# Editing a minibinder against a HIT domain-containing protein

Target, a HIT domain-containing protein: MPRSCPFCELNWDQLRIVHSVPGDRDNYAIIHPLNPVTEGHLLVIPAHHWKSAGDNPWVAGEAMTVAANYIEDREMEANIITSIGEAATQSVFHLHIHIVPRREGDGLHLPWTNQPRGDHHSV

Starting binder: MDKEKGRELIARLEATADSLEDFRKFVADLDANKDAYAAELGLDEEDKKDFLRLVAFLKEKSKENLSPQFLRGYVEQGADMLKYIFGV

Computed backbone of the complex, before any changes:
């Protein structure tokens, strides 16, 4: 039996929550991640245990709306990222959407940045 | 710890998934008798803490006017936590 899910609402009292946002399909929290990749990195999580965006796309859509509104209200530039499956590096199988603030020169990579087509390095 | 009684408790909770009235009755019984349940189930101090956290959570949710979707979701969360506590 795996450990108790850290993102289920039962365990929200153990999280650093910024906001709780009600929705039609679920309720959501915006939280501070344990290991942020940049200043202002946040997660949006639904209250119920949906394994990924593919498990309930309607909840994922509402969670995306929460993320987008947060970014817009603060006039931020950010990536909104969610991963489905281990190959995409999903390690917690409770839907979570990353808000990753971006700044010029921050050194953060996307699949299409600093990754030229046919990027093979000889060593 | 008594895993068979744990499985019985899980089954009782899961049986409330389609009735807010049944869920509220189950949770009221669980809350009123939580120390007796913990003793009967043979929970150690750490498992009892997790169990009491669960009881408090379910009590809070039982006060809400839950839609069928939310009711089923909280029943599932509760059942999963009990499975974790009992290792089943």
């Amino acid at each position: 039996m795996p450990r108790s899910c850290p993102f289920c609402e039962l365990n929200w009292d153990q999280l650093r929550i910024v906001h709780s946002v009600p929705g039609d399909r679920d309720n959501y929290a915006i939280i501070h991640p344990l290991n942020p990749v940049t200043e202002g990195h946040l997660l949006v999580i639904p209250a119920h245990h949906w394994k990924s965006a593919g498990d309930n796309p309607w909840v994922a859509g509402e969670a995306m709306t929460v993320a987008a509104n947060y970014i817009e209200d603060r006039e931020m530039e950010a990536n909104i990222i969610t991963s489905i499956g281990e190959a995409a590096t999903q390690s917690v199988f409770h839907l979570h959407i990353h808000i990753v603030p971006r700044r010029e020169g921050d050194g953060l990579h996307l699949p299409w940045t600093n990754q030229p087509r046919g990027d093979h390095h000889s060593v | 710890m008594d895993k068979e009684k744990g499985r019985e408790l899980i089954a009782r909770l899961e049986a409330t998934a389609d009735s807010l009235e049944d869920f509220r009755k189950f949770v009221a019984d669980l809350d009123a008798n939580k120390d007796a349940y913990a003793a009967e189930l043979g929970l150690d101090e750490e498992d009892k803490k997790d169990f009491l956290r669960l009881v408090a959570f379910l009590k809070e949710k039982s006060k809400e006017n839950l839609s069928p979707q939310f009711l089923r979701g909280y029943v599932e969360q509760g059942a999963d936590m009990l499975k974790y506590i009992f290792g089943v």

All structures and outcomes reported here were predicted by computation, and none was measured in an experiment.

## The surface around target Glu9, Leu10 and His48

In the model, the first step, L54V/F70V/Q77L, appeared to leave the binder far worse at binding the target. The variant could not be placed reliably. In the starting design, binder Gln77 had hydrogen-bonded to the backbone of target Glu9, Leu10 and Ala47, which a leucine side chain cannot do. The valines also shortened binder Phe70, which had rested on target Arg25, Asp26, Asn27 and His48, and binder Leu54, which had grazed target Leu10. Any of these changes may have contributed.

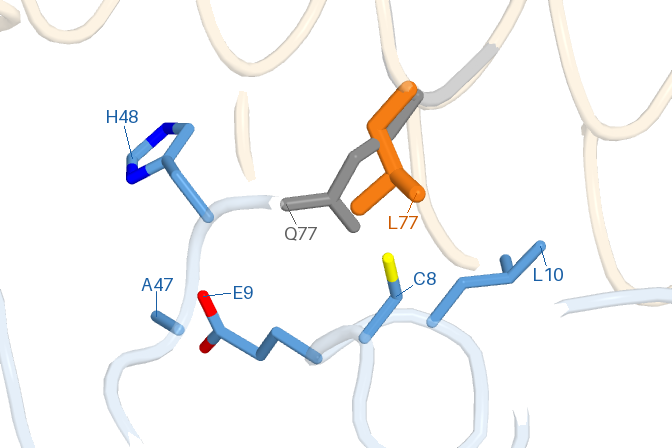
Q77L overlaid on the earlier pose, with the old side chain gray, the new one orange, and target Cys8, Glu9, Leu10, Ala47 and His48 blue. The close-ups each come from a single predicted structure, whose polar contacts are dashed; the text goes by what most predictions agree on, which may be fewer bonds.

With E21D/F70H, the binder was predicted to bind better, and this variant replaced the starting design as the baseline. Binder His70 touched less of the target than phenylalanine had, but it stayed against target Asp26 and formed a hydrogen bond to target His48, as binder Gln77 now also did. A polar ring plausibly suited this polar patch. Binder position 21, on helix 2, made no lasting contact with either side chain, although its effect was not tested separately.

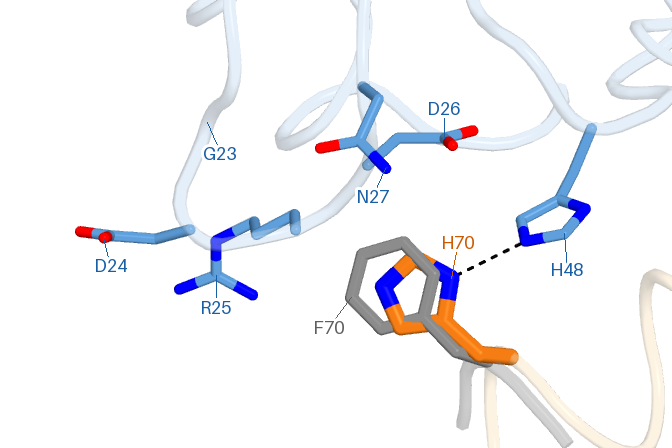
F70H beside target Arg25, Asp26, Asn27 and His48.

For predicted binding, R53L/Q77Y was very harmful. No dependable complex emerged. Binder Arg53 had formed a salt bridge with target Asp13 and hydrogen bonds to target Asn11 and the Leu10 backbone, none of which leucine could supply. Tyrosine at binder position 77 may also have been too bulky to reach the target backbone as glutamine had.

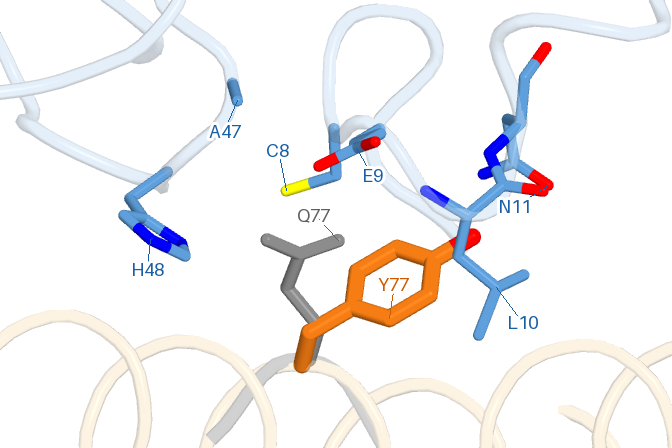
Q77Y overlaid on the earlier pose, near target Cys8, Glu9, Leu10, Ala47 and His48.

The computed verdict on F57Y/K61Y was that binding worsened greatly. The binder's position became uncertain. On helix 3 of the baseline, Phe57 had lain against target Glu9 and Leu10, while binder Lys61 paired with the charge of that glutamate. The edits removed the positive partner and added a hydroxyl to a packed ring, and either could have been costly.

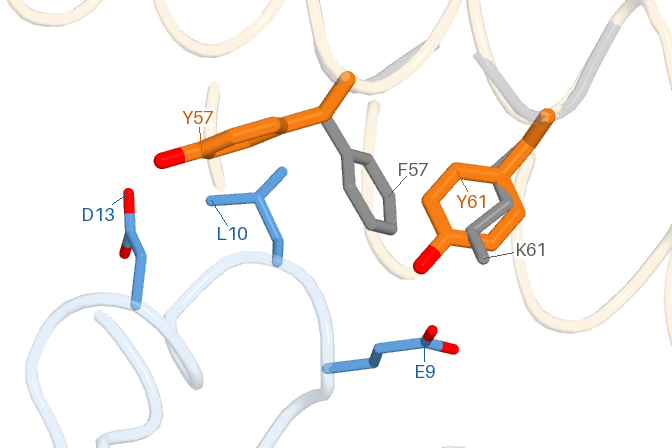
F57Y/K61Y overlaid on the earlier pose, with target Glu9, Leu10 and Asp13.

Q69G/Y74F appeared to make the modelled binder much poorer at binding. It had no well-defined placement on the target. Phenylalanine kept the ring of binder Tyr74, which had contacted target Glu9 and His48, but lacked the hydroxyl for its hydrogen bond to Glu9. Binder Gln69 had bonded to the backbone of target Arg25, and glycine both removed its side chain and may have loosened helix 4.

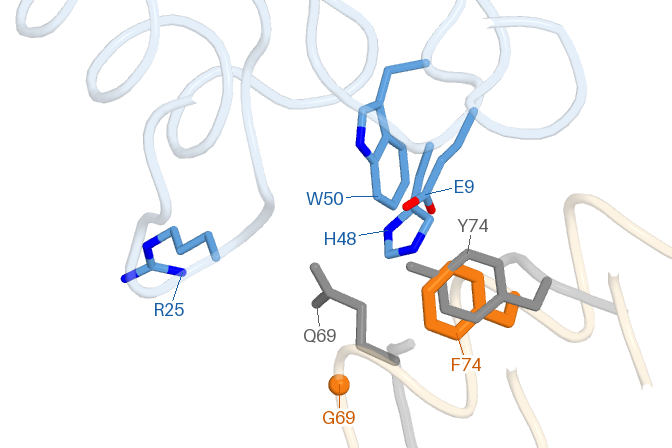
Q69G/Y74F with target Glu9, Arg25, His48 and Trp50.

Once Y74R/G87A was introduced, the binder was expected to bind far worse. Arginine might in principle have paired with target Glu9, but no trustworthy arrangement was found, perhaps because a flexible chain could not replace the ring of binder Tyr74. Binder Gly87 lay in a loop without steady target contact, so any effect of alanine there was probably indirect.

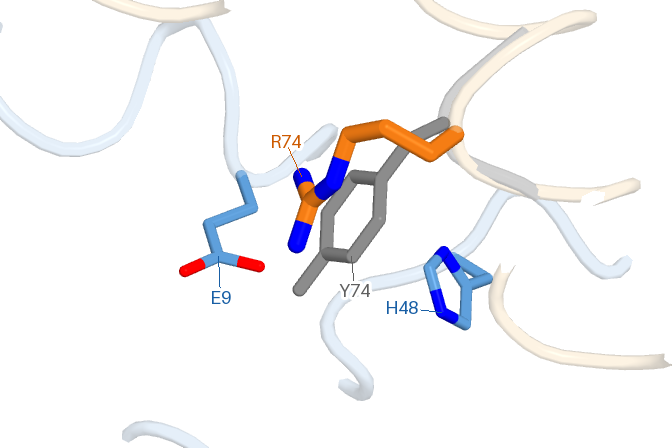
Y74R overlaid on the earlier pose, beside target Glu9 and His48.

Y74N/E76Y/D80Y was detrimental to modelled binding. The short Asn74 of the binder scarcely reached target Glu9 and His48, while its new Tyr76 and Tyr80 lay against target Trp50 and His49, respectively. Although some contacts appeared elsewhere, binder His70 and Gln77 lost their hydrogen bonds to target His48, and binder Met81 left target Leu10. Added aromatic packing apparently did not compensate for these losses.

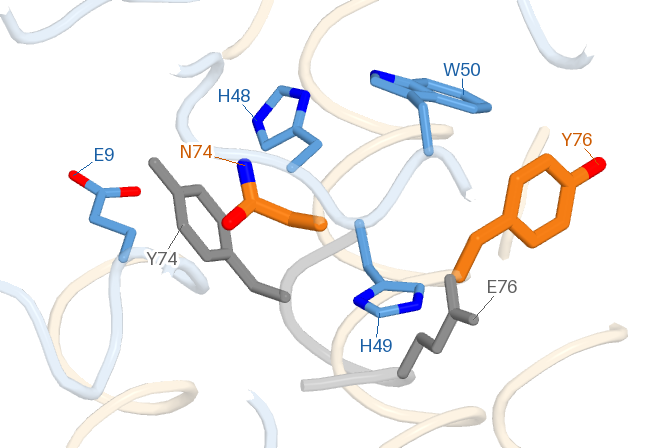
Y74N/E76Y with target Glu9, His48, His49 and Trp50.

## The target's N-terminal edge and the binder's helices

For L9F/L41F/Y84V, the computed verdict was improved binding, and all three edits entered the baseline. Binder Tyr84 had covered target Arg3 and Ser4, whereas valine touched only Arg3, which now formed salt bridges with binder Glu46 and Asp47. The smaller side chain may have let the arginine approach these acids. Binder Phe9 and Phe41, on helices 1 and 2, had no steady target contacts but could have contributed through the fold.

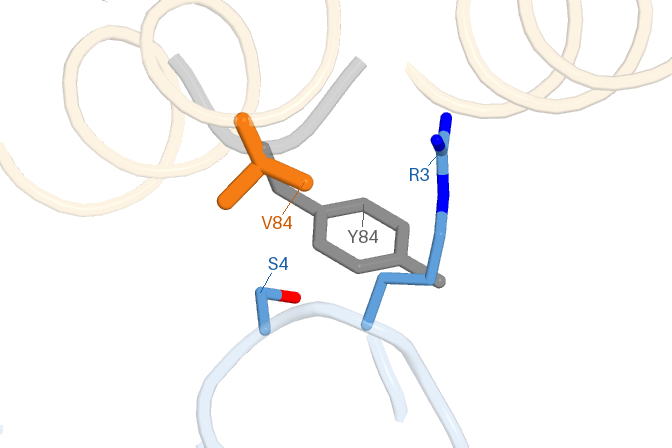
Y84V beside target Arg3 and Ser4.

In the model, M81Y/V84Y left the binder worse at binding. Binder Tyr81 kept methionine's contact with target Leu10 and added Ser4. Binder Tyr84 spread over target Pro2, Arg3 and Ser4 and hydrogen-bonded to the Pro2 backbone. However, the salt bridge from binder Asp47 to target Arg3 disappeared, as did a contact between binder Gln69 and target Trp50. Broader coverage of this edge seemed to be worth less than what it displaced.

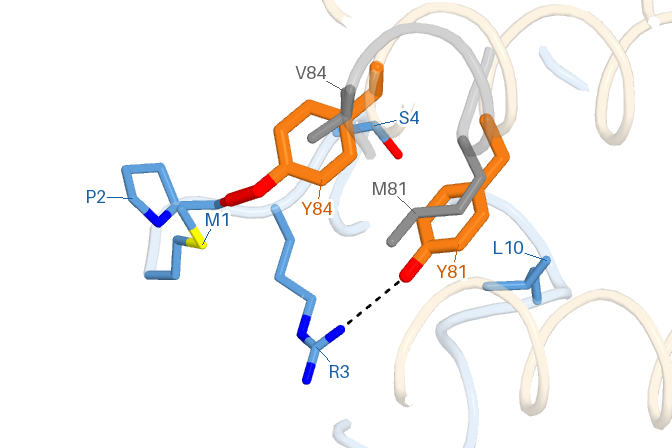
M81Y/V84Y with target Pro2, Arg3, Ser4 and Leu10.

A binder carrying G73H/Y74T was predicted to bind much more weakly. Its bound position could not be established. Binder Gly73 had just brushed target His48, so histidine may have crowded that spot, while threonine was probably too short to reproduce the packing and hydrogen bond of binder Tyr74 at target Glu9.

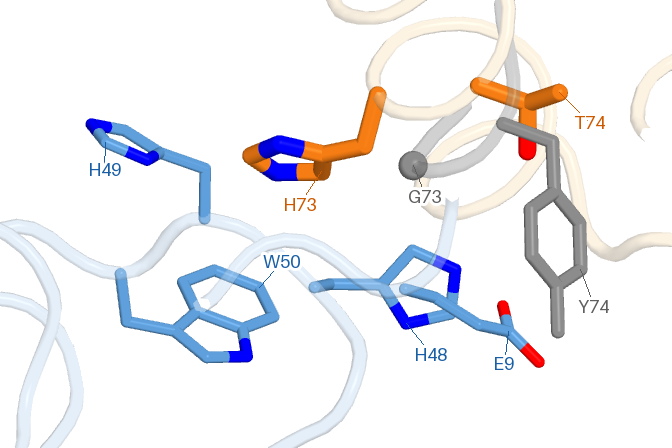
G73H/Y74T with target Glu9, His48, His49 and Trp50.

L58F/A79L was beneficial for predicted binding and was carried into the baseline. Neither binder position, on helices 3 and 4 respectively, engaged the target steadily before or after, so the contacts did not explain the gain. The larger hydrophobic side chains may have improved packing within the binder.

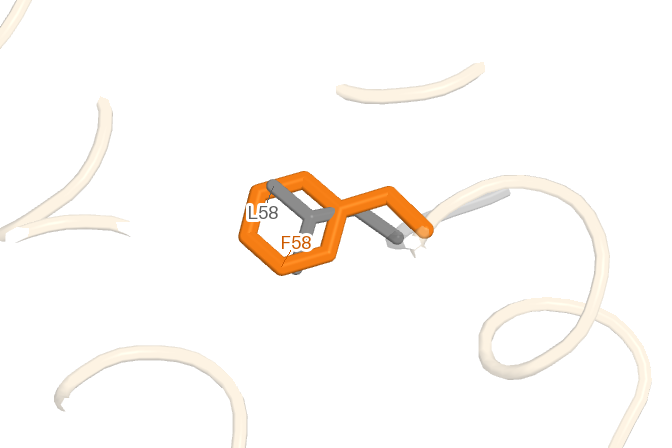
L58F in the binder, with no target residue near enough to be drawn.

The model's verdict on E46L/V84A was that binding worsened. Binder Glu46 had both lain against target Arg3 and formed a salt bridge with it, whereas leucine made no lasting contact. Binder Ala84 still touched that arginine, as valine had. The missing charge was therefore the likelier cause, though the edits were not separated.

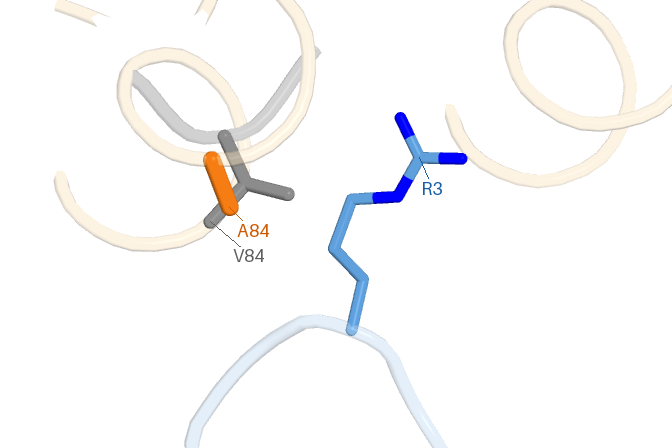
V84A beside target Arg3.

## The central polar contacts and their flanks

R53W/F57L/Q77N appeared in the model to leave the binder far less able to bind. No reliable complex was obtained. Tryptophan could not replace the salt bridge from binder Arg53 to target Asp13, and leucine offered target Glu9 and Leu10 less surface than binder Phe57 had. Asparagine kept the amide of binder Gln77 but, being shorter, may have failed to reach the target backbone.

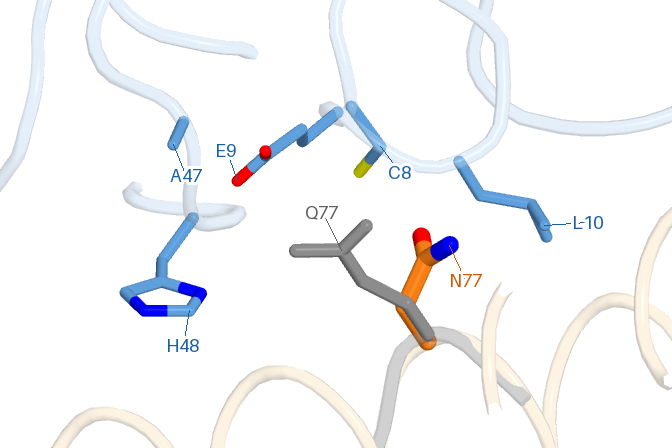
Q77N overlaid on the earlier pose, with target Cys8, Glu9, Leu10, Ala47 and His48.

With A36K/H70F/V84Y, the binder was expected to bind worse. Binder Phe70 contacted target Arg25, Asp26 and His48, and the hydrogen bond to His48 now came from its backbone. Binder Tyr84 covered target Pro2 and Arg3, while binder Glu46 and Asp47 lost their salt bridges to that arginine, again suggesting that a large ring here interfered with charge pairing. Binder position 36 remained without steady contact.

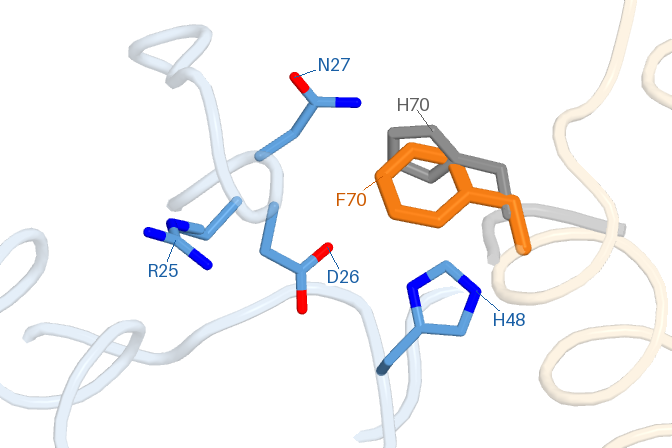
H70F beside target Arg25, Asp26, Asn27 and His48.

K61H/Q69Y harmed computed binding. Binder His61 made a hydrogen bond to target Glu9 where lysine had made a salt bridge, probably a poorer match because histidine is mostly neutral. Binder Tyr69 gave up glutamine's bond to the target Arg25 backbone, instead resting on target Arg25 and Trp50 and bonding to Asn56. Either exchange could have accounted for the decline.

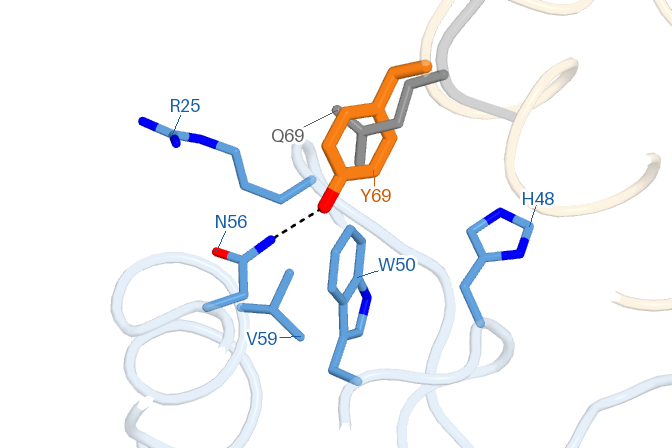
Q69Y with target Arg25, Trp50 and Asn56.

For D47E/D50Q, the predicted verdict was weaker binding. Both binder aspartates had formed salt bridges with target Arg3. Their replacements met target Met1 instead, Glu47 only faintly, and binder Glu46 also lost its hold on the arginine. Since the edit at position 47 preserved charge, the acidic cluster may have depended on side-chain length too, although neutralizing position 50 could have sufficed to disrupt it.

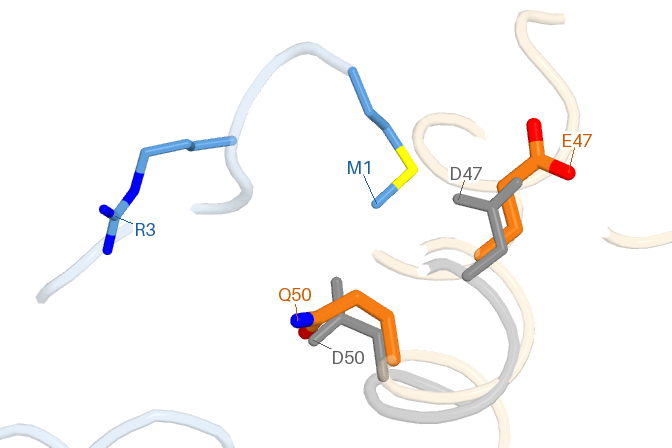
D47E/D50Q with target Met1 and Arg3.

As modelled, Q69Y/G73L left the binder far worse at binding. This time binder Tyr69 retained the hydrogen bond to the target Arg25 backbone. Binder Leu73 lay against target Trp50, whereas glycine had lightly touched target His48. Despite some new packing elsewhere, binder His70 lost its hydrogen bond to target His48, and binder Glu46 its contacts with target Arg3. A side chain at position 73 may have shifted how helix 4 sat on the target.

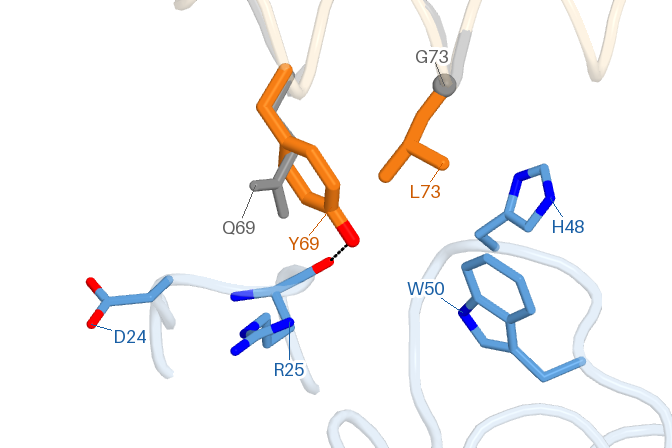
Q69Y/G73L, with the old binder overlaid on the new pose, near target Asp24, Arg25, His48 and Trp50.

When E46Q/Q77Y/M81I was made, the binder was predicted to bind much worse. It could not be positioned with confidence. The edits neutralized a partner of target Arg3, replaced the backbone-binding amide of binder Gln77 with a bulky ring, and put a branched side chain where flexible binder Met81 had met target Leu10. Their individual costs remained unknown.

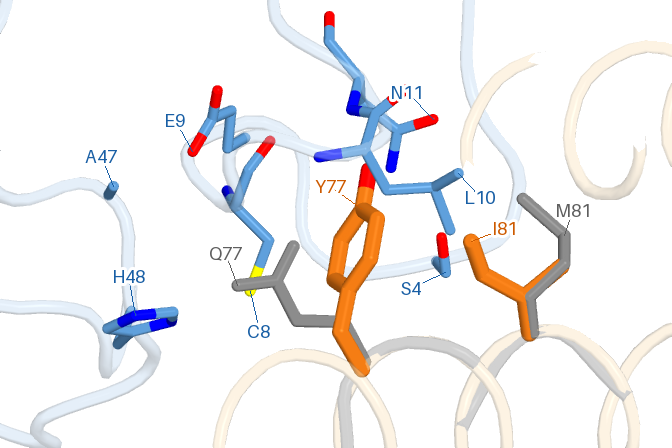
Q77Y/M81I overlaid on the earlier pose, with target Ser4, Cys8, Glu9, Leu10, Ala47 and His48.

## The interface as a whole

The best design combined E21D/F70H, L9F/L41F/Y84V and L58F/A79L. It was predicted to bind far better than the starting design, with a confidently modelled interface.

Final binder: MDKEKGREFIARLEATADSLDDFRKFVADLDANKDAYAAEFGLDEEDKKDFLRLVAFFKEKSKENLSPQHLRGYVEQGLDMLKVIFGV

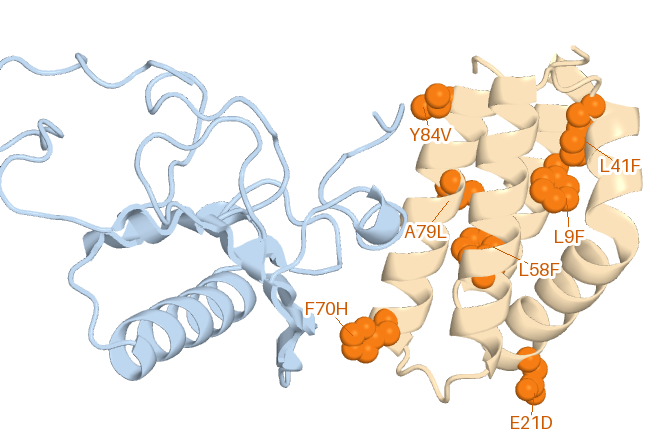
The final complex, with the target pale blue, the binder pale orange, and side chains that differ from the start as orange spheres.

The predictions favored a binder whose helices 3 and 4 surrounded target Glu9, Leu10 and His48 with well-placed polar groups. Binder Gln77 supplied an amide for the target backbone and His48, Tyr74 a ring and hydroxyl for target Glu9, His70 a polar ring for target His48, and Gln69 a bond to the target Arg25 backbone. Positive charges at binder Arg53 and Lys61 matched target Asp13 and Glu9, while the binder's hydrophobic Leu54, Phe57 and Met81 covered target Leu10. Target Arg3 was best served by the binder's acidic Glu46, Asp47 and Asp50, with a compact valine at position 84.

Because every step combined edits, preferences at single positions remained inferences. Within that limit, the predictions favored keeping binder Tyr74, Gln77 and the charged partners, leaving position 73 as glycine, and using larger hydrophobic residues at positions 9, 41, 58 and 79, outside the contact surface. They argued against tyrosine at binder position 84, and against bulky side chains that added packing at the expense of existing hydrogen bonds and salt bridges.